User: The target is a Tyrosine--tRNA ligase SYY-like C-terminal domain-containing protein from an Acidimicrobiales bacterium: MELSRRRSFSADALDADDSLVDVLAQTGLCSSRGDARRTLAGGGIRINGERVPDGMTALPSGSAVDGRFVLLQKGKRQRHLLIID
The starting antibody Fv, numbered sequentially along each chain, is: VH: QVQLQESGPGLVKPSETLSLTCTVSGGSISISNYYWGWIRQPPGKGLEWIGSISYRGGAYYNPSLKSRVTISVDTSKNQFSLKMNSMTAADTAVYYCARGWGSGGDDDDPSAPSGFYYWGQGTLVTVSS VL: QSALTQPPSVSGAPGQRVAISCTGSSANINRYNSVHWYQQLPRTAPKLLIYGSSLRISGVPDRFSGSQSGTSASLVITGLQPEDEADYFCQSRYTSGARVVFGTGTKVTVL

Predicted complex (target, then binder):
């Protein structure tokens, strides 16, 4: 199961405080914002294949491939493609 | 918030063994997907990775230093340590401990240390008679 | 090769653009191994700026950007500010052997 879900995401929210936490909860990759924070602290999230360091809660503007696509991963099998508007 | 603090002697005689400890606070050393590293920097020079260890004890070393370096972890004290034998003047440097994340692989088979996000403040170790 | 190659220094006036190259080999910079960038102010520990070649750490100004092409990576600072004067290091790892490698370092001078 490579890509199970797709979701549009506003470019205005890139780099915003907690935008990564919010999108992890909104996509259902994490069950809640609390789950998102715990998962990030444990190193369980990747952006475009690269593991996110602890302490990072914003979705960085440099993450969008071709200015439009961000692949979020939780663990081995859970994936969600963001489409940046 | 995770904090790291180096401790140990600032002066070591040539041929003796350096022993440094990094104490982790604000978080547990016993955590998957992270590696605990030692990096050094001679005064006015660049960064040199010494080695990294997972909390389970799997260690990776810079091949140029491997013959005289041991990194260990003590989960009960929330600490990890560096031993470096046969010190010389060339080993004079600031020594940093750091926490980094694992590169590549899945969570159930992380393959290697990647980058370093949390750093200690560093401790100068001078090798002099 | 024991280190990634960086220019020893680059300089620019306030407001200008500077670029720092980081050159490795297919063994340590490739589509499976990304490059991280650190800023080191005098007498301080390195601070991670960019990870995964292009992903900016929260709080790092957007005038810092990173990219990777082939066996090289680049850090670009636009709108150069006096506080950007520091040493900058790239870092990657070898695909096999789990060896971490730092770049030779670049001093950025703001004129």
């Amino acid at each position: 199961m490579e890509l199970s879900r797709r979701r549009s995401f506003s470019a205005d929210a890139l780099d915003a405080d907690d935008s990564l936490v919010d999108v992890l909860a909104q996509t259902g990759l994490c069950s809640s914002r609390g789950d998102a924070r715990r998962t990030l602290a444990g190193g369980g999230i990747r952006i475009n294949g690269e593991r996110v360091p602890d302490g990072m809660t914003a979705l960085p503007s440099g993450s969008a491939v071709d200015g439009r696509f961000v692949l979020l991963q939780k663990g081995k099998r859970q994936r969600h493609l963001l489409i940046i508007d | 918030q995770v904090q790291l603090q180096e401790s140990g002697p600032g002066l070591v005689k040539p041929s003796e063994t350096l022993s440094l400890t990094c104490t982790v606070s604000g978080g547990s050393i016993s955590i998957s997907n992270y590696y605990w590293g030692w990096i050094r920097q001679p005064p006015g020079k660049g960064l040199e990775w010494i080695g990294s260890i997972s909390y389970r004890g799997g260690a990776y070393y810079n091949p140029s230093l491997k013959s005289r370096v041991t990194i260990s972890v003590d989960t009960s004290k929330n600490q990890f340590s560096l031993k470096m034998n046969s010190m010389t003047a060339a080993d004079t440097a600031v020594y940093y401990c750091a926490r980094g994340w694992g590169s590549g692989g899945d969570d159930d088979d992380p393959s290697a240390p990647s980058g370093f996000y949390y750093w200690g403040q560093g401790t100068l170790v001078t090798v002099s008679s | 090769q024991s280190a990634l190659t960086q220019p020893p220094s680059v300089s620019g006036a306030p407001g200008q653009r500077v670029a720092i190259s980081c050159t490795g080999s297919s063994a340590n910079i490739n589509r499976y191994n990304s490059v991280h960038w650190y800023q080191q102010l005098p007498r301080t520990a390195p601070k991670l700026l960019i990870y995964g070649s292009s992903l900016r750490i929260s709080g790092v100004p957007d005038r810092f950007s990173g990219s990777q092409s082939g066996t090289s990576a680049s850090l670009v600072i636009t709108g150069l500010q006096p506080e950007d004067e520091a040493d900058y290091f790239c870092q990657s790892r070898y695909t096999s052997g789990a060896r971490v490698v730092f770049g030779t370092g670049t001093k950025v001078t703001v004129l």
Where is the site?

Reply: It covers the target's helical A41 and G42, strand residues R46 and I47, and loops including G43, E50 to M56, P60 to S63 and K76. All structures and outcomes here come from computation, not measurement.

User: Each mutant builds on the current lead, initially the starting Fv. What does heavy-chain N33D in CDR-H1 do?

Reply: It is predicted to destabilize the complex severely. N33 hydrogen-bonds to target R51 and the backbone of G42 and G43. The mutant has no reliable placement, perhaps because aspartate lacks the amide's hydrogen-bond donor.

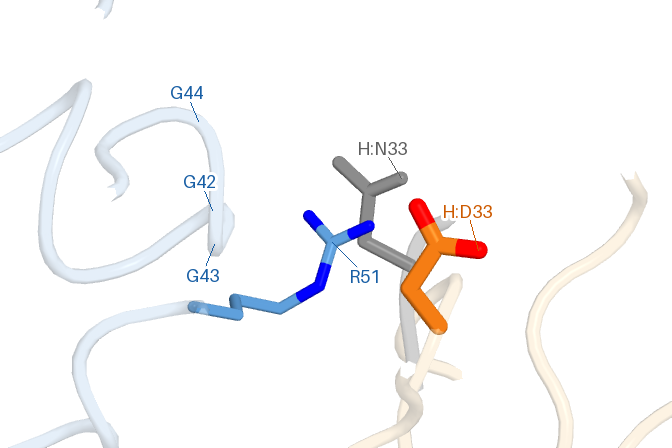
Heavy-chain N33D near target G42, G43 and R51, with the old side chain gray, the new orange and target residues blue. In every panel, a dashed line is a polar contact in that particular model; the text follows the consensus of the predictions, so the two can differ.

User: And heavy-chain S114G with Y117V, in CDR-H3?

Reply: Predicted binding is much weaker, and the docking is uncertain. S114 only grazes target E50, while Y117 rests on P53 and D54. Losing that broad ring may matter, but neither mutation is isolated.

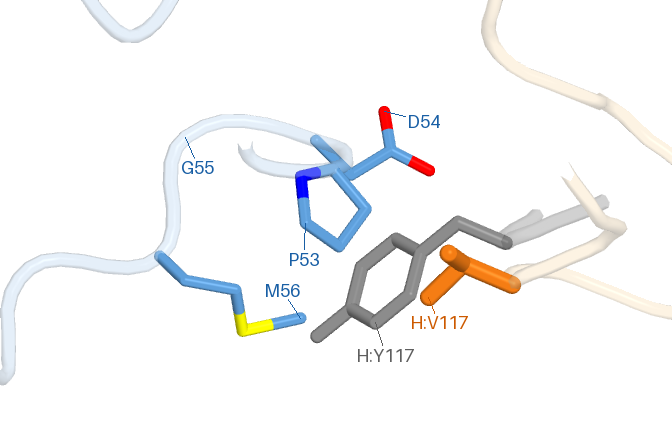
Heavy-chain Y117V beside target P53 to M56.

User: What about heavy-chain N33Q with Y34L?

Reply: The pair is predicted to impair binding. Y34, also in CDR-H1, hydrogen-bonds to the target backbone at L40, A41 and G43. Leucine's side chain cannot, and glutamine moves N33's amide outward, though no dependable model confirms either explanation.

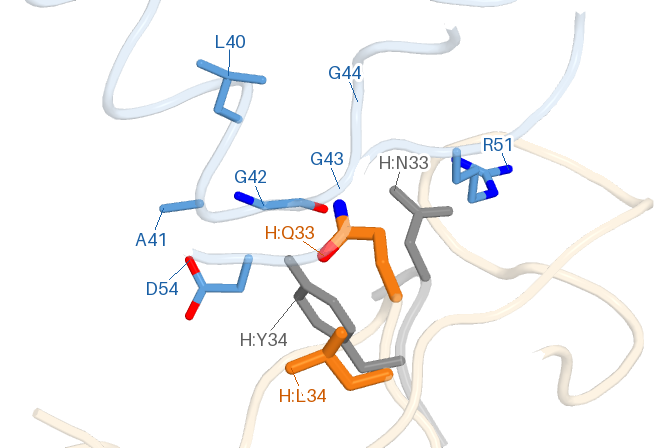
Heavy-chain N33Q and Y34L near target L40 to G44 and R51.

User: Heavy-chain G105D, in CDR-H3?

Reply: It is predicted to be tolerated, with no real gain, so the lead stays. The hydrogen bond to target R46 uses the binder's backbone and survives, although neighboring D106 leaves target K76.

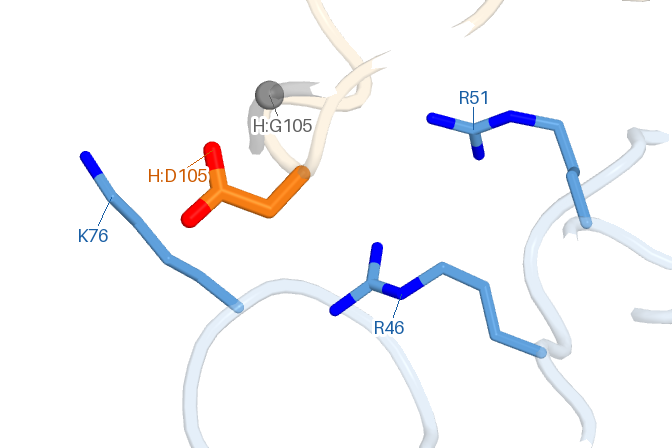
Heavy-chain G105D with target R46, R51 and K76.

User: How do heavy-chain N33L and D106K fare with light-chain G52N?

Reply: They are predicted to be very damaging, leaving no trustworthy arrangement. Leucine removes N33's polar group, and lysine replaces an acid lying against target K76, inviting repulsion. G52, in CDR-L2, only skims target E50. Their separate effects are unknown.

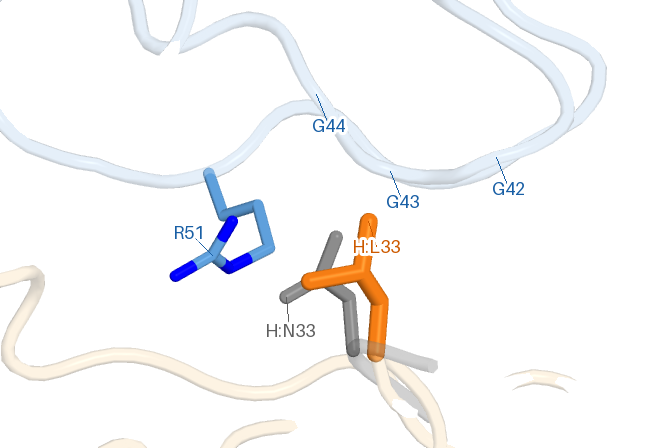
Heavy-chain N33L, overlaid on the earlier pose, near target G42, G43 and R51.

User: Heavy-chain Y34M with light-chain H36K?

Reply: This mutant is predicted to bind far more weakly. Methionine lacks Y34's ring and hydroxyl, while H36, in CDR-L1, has marginal contact with target E50. The model is too uncertain to implicate either.

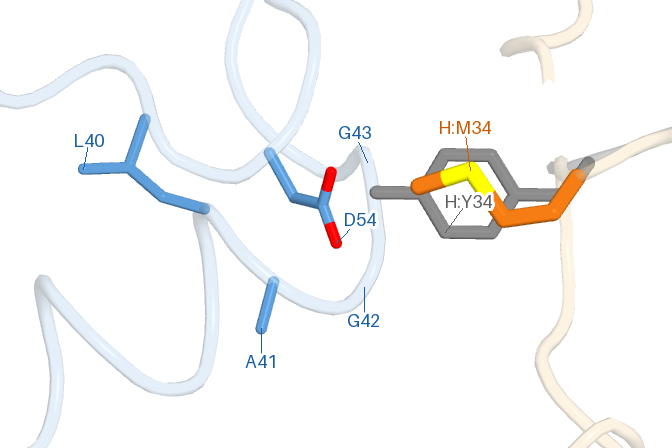
Heavy-chain Y34M near target L40 to G43 and D54.

User: Heavy-chain Y34Q and D106E, plus light-chain S58L?

Reply: Predicted binding is weaker. The mutations remove Y34's ring, lengthen the acid beside target K76 and add bulk in CDR-L2 near target M56 to A58. With the placement unresolved, the cause is unclear.

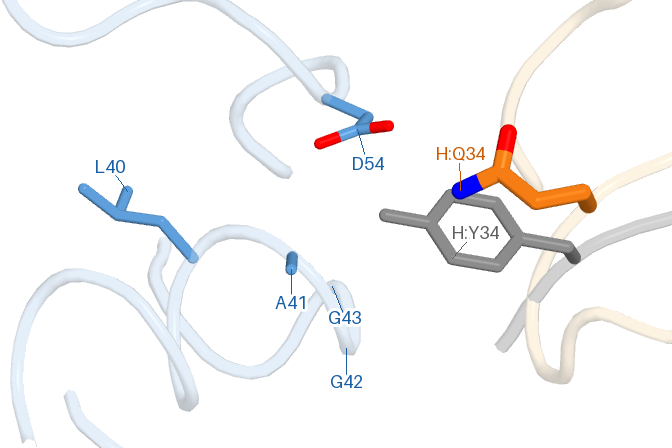
Heavy-chain Y34Q near target L40 to G43 and D54.

User: Heavy-chain Y34H alone?

Reply: It is predicted to improve binding and becomes the current lead. Histidine gives up tyrosine's backbone hydrogen bonds and only brushes target G43 and P53, while heavy-chain S114 gains a hydrogen bond to E50. A smaller ring may let the loops settle differently; its own contacts do not explain the gain.

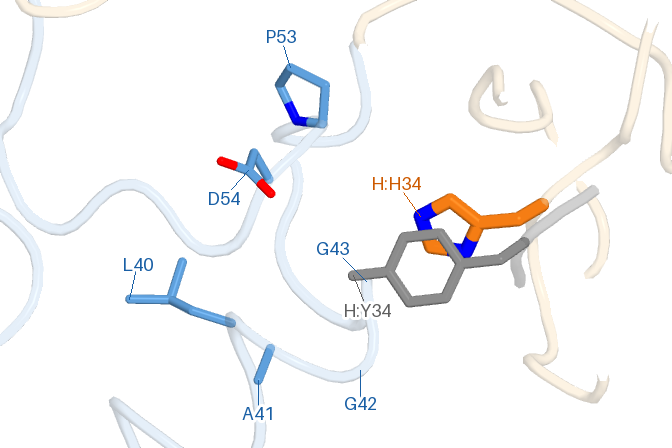
Heavy-chain Y34H with target L40 to G43, P53 and D54.

User: Next, heavy-chain I31K with light-chain Y32R and L55G?

Reply: They are predicted to impair binding sharply, with no credible docking. In CDR-H1, I31 just reaches target A41, and in CDR-L1, Y32 has no persistent contact. L55, in CDR-L2, nestles against target I47, P60 and S63, making its loss the likeliest cause.

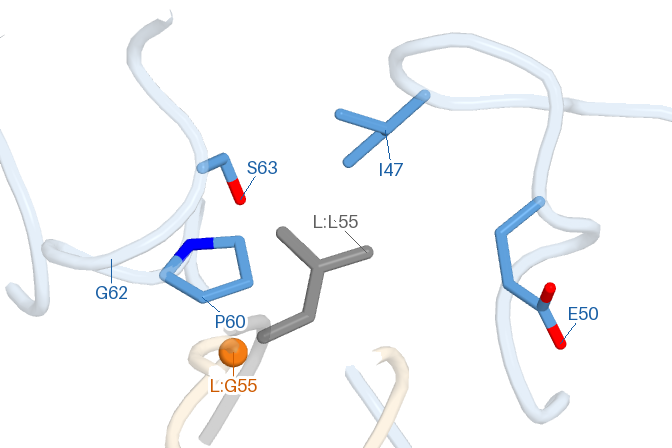
Light-chain L55G near target I47, P60 and S63.

User: Heavy-chain I31K and Y35F with light-chain L55G?

Reply: This combination is predicted to destabilize the complex. Neither CDR-H1 mutation makes lasting contact, and glycine loses leucine's packing. The binder shifts: heavy-chain W101 moves from target R51 toward E50 and M56, and the G102 and G104 backbones release R51.

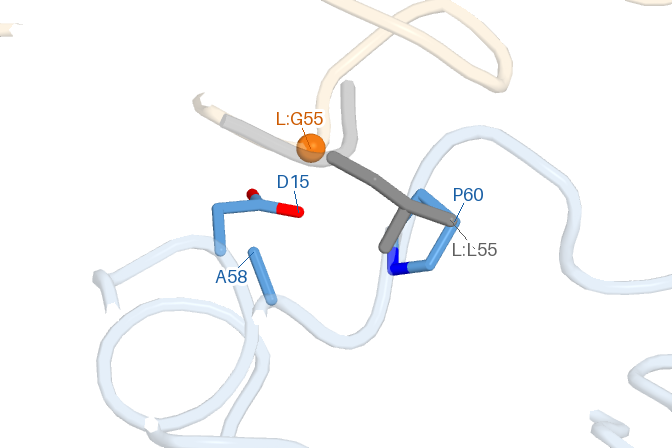
Light-chain L55G near target D15, A58 and P60, with the old binder overlaid on the new pose.

User: And light-chain L55G by itself?

Reply: Predicted binding is far weaker. Glycine keeps only a trace of contact with target P60, and a salt bridge from light-chain R56 to target D15 does not compensate. The patch around I47 and P60 appears to need a hydrophobic side chain.

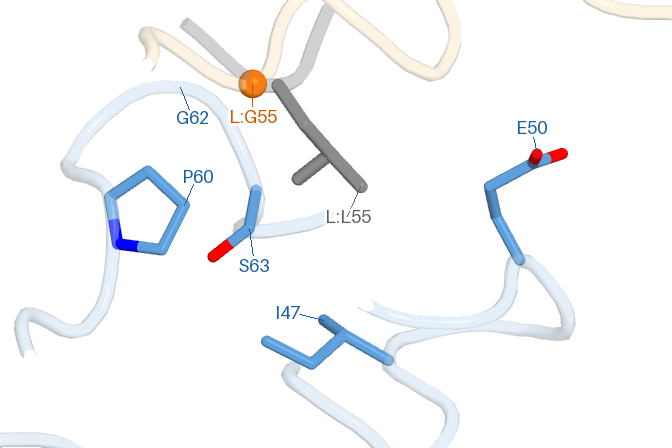
Light-chain L55G with target I47, P60 and S63.

User: Heavy-chain I31K and G104D with light-chain I57V?

Reply: This mutant is predicted to bind more tightly and takes over as lead. K31 now forms a salt bridge with target D54 and hydrogen-bonds to A41's backbone. Heavy-chain H34 and R99 engage D54's backbone as Y117 and Y118 let go of that residue. Position 104, in CDR-H3, loses its backbone bond to target R51, while V57, in CDR-L2, still covers M56. The charge pairing plausibly helps, but it is not isolated, and K31 makes no such contact in the shifted L55G mutant.

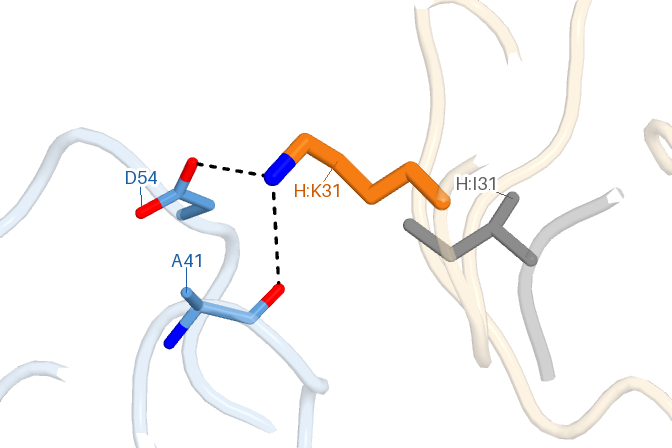
Heavy-chain I31K with target A41 and D54.

User: Heavy-chain D107E with light-chain V57I?

Reply: The pair is predicted to be damaging. The longer CDR-H3 acid trades a salt bridge with target R51 for one with K76, and heavy-chain K31 loses its bond to A41. Either residue at 57 contacts target M56, so the acid's reach is the likelier problem.

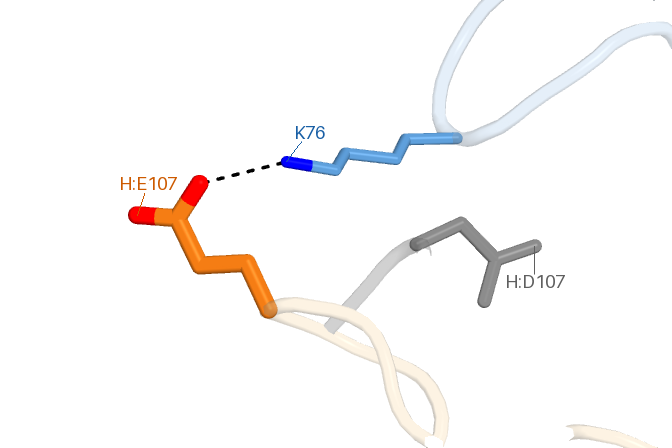
Heavy-chain D107E and target K76, with the old binder overlaid on the new pose.

User: Heavy-chain G102Q with light-chain S34E?

Reply: They are predicted to destabilize the complex greatly, and no reliable geometry emerges. S34, in CDR-L1, hydrogen-bonds to target E50, which glutamate would probably repel. Glutamine may also crowd CDR-H3 near target R51.

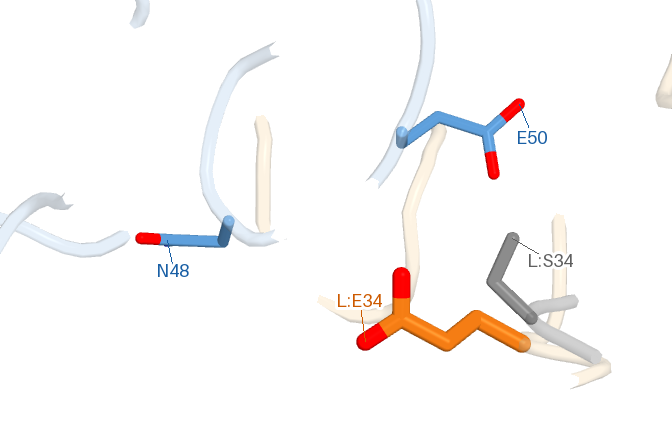
Light-chain S34E near target N48 and E50.

User: Heavy-chain D109Y with light-chain S34H and R56Y?

Reply: Predicted binding is much weaker. In CDR-H3, tyrosine replaces salt bridges to target R46 and R51 with packing against R46 and K76. In CDR-L2, Y56 lies against target G62 without arginine's hydrogen bonds to S61. Light-chain H34 still bonds to E50, so the tyrosines look more suspect.

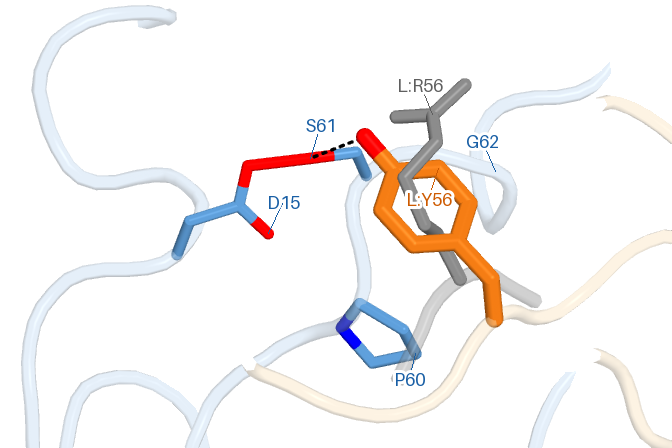
Light-chain R56Y with target D15 and P60 to G62.

User: Light-chain S34E, Y51T and S58T?

Reply: These are predicted to impair binding heavily, leaving the placement uncertain. An acid again faces target E50, and threonine probably cannot cover E50, P53 and M56 as framework Y51 does. S58 only fringes the site. No single mutation can be blamed.

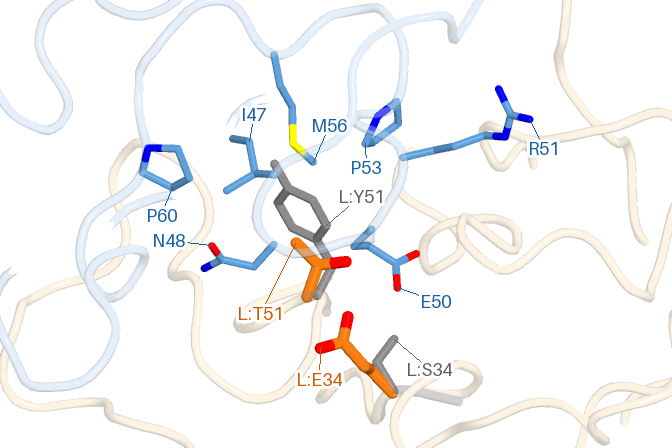
Light-chain Y51T and S34E, overlaid on the earlier pose, near target E50, P53 and M56.

User: Heavy-chain D109E with light-chain Y94D?

Reply: The pair is predicted to be advantageous and becomes the current lead. E109 drops the salt bridges to target R46 and R51, but heavy-chain D108 picks up R46. Position 94, in CDR-L3, has no stable contact before or after. The contacts leave the gain largely unexplained.

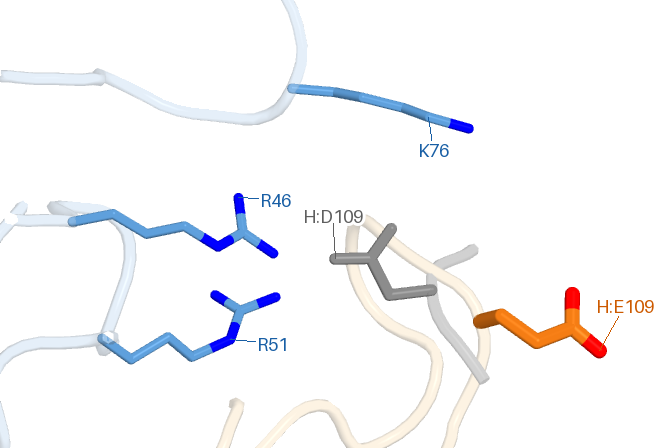
Heavy-chain D109E with target R46, R51 and K76.

User: Heavy-chain D108G with light-chain S58R?

Reply: This mutant is predicted to bind much more weakly. R58 gains a salt bridge to target D17 and a hydrogen bond to D15's backbone, but glycine abandons R46, and the CDR-H1 contacts rearrange. The lost R46 pairing may outweigh those additions, though the mutations are not separated.

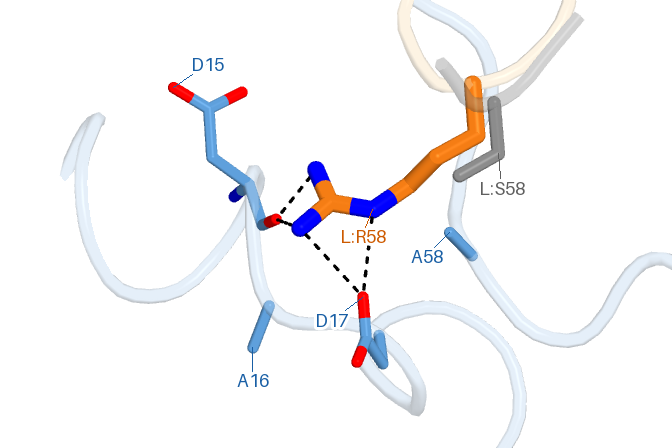
Light-chain S58R with target D15 to D17 and A58.

User: Which design is best overall?

Reply: The one carrying heavy-chain I31K, Y34H, G104D and D109E with light-chain I57V and Y94D. Its predicted binding is far stronger than the starting Fv's, and its interface is modelled with confidence: VH: QVQLQESGPGLVKPSETLSLTCTVSGGSISKSNHYWGWIRQPPGKGLEWIGSISYRGGAYYNPSLKSRVTISVDTSKNQFSLKMNSMTAADTAVYYCARGWGSDGDDDEPSAPSGFYYWGQGTLVTVSS VL: QSALTQPPSVSGAPGQRVAISCTGSSANINRYNSVHWYQQLPRTAPKLLIYGSSLRVSGVPDRFSGSQSGTSASLVITGLQPEDEADYFCQSRDTSGARVVFGTGTKVTVL

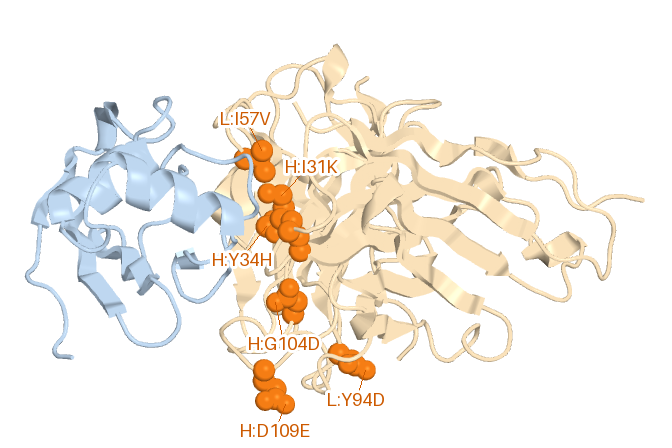
The whole final complex, target pale blue and binder pale orange, with side chains that differ from the start as orange spheres.

User: What does this target want from a binder?

Reply: The predictions favor matched charges: heavy-chain K31 and R99 around target D54, with H34 alongside, and heavy-chain D107 and D108 facing R51 and R46. Target E50 takes neutral hydrogen-bond donors, here heavy-chain W101 and S114 and light-chain S34. Heavy-chain N33 bonds to the target backbone at G42, and light-chain R56 to S61. Aromatic heavy-chain Y117 and light-chain Y51 cover target P53 and M56, while hydrophobic light-chain L55 sits against I47 and P60.

The clearest changes to avoid are aspartate at heavy-chain 33 and glycine at light-chain 55. Combined mutants also argue, less directly, against an acid facing E50, shrinking those two tyrosines, or removing the acid paired with R46.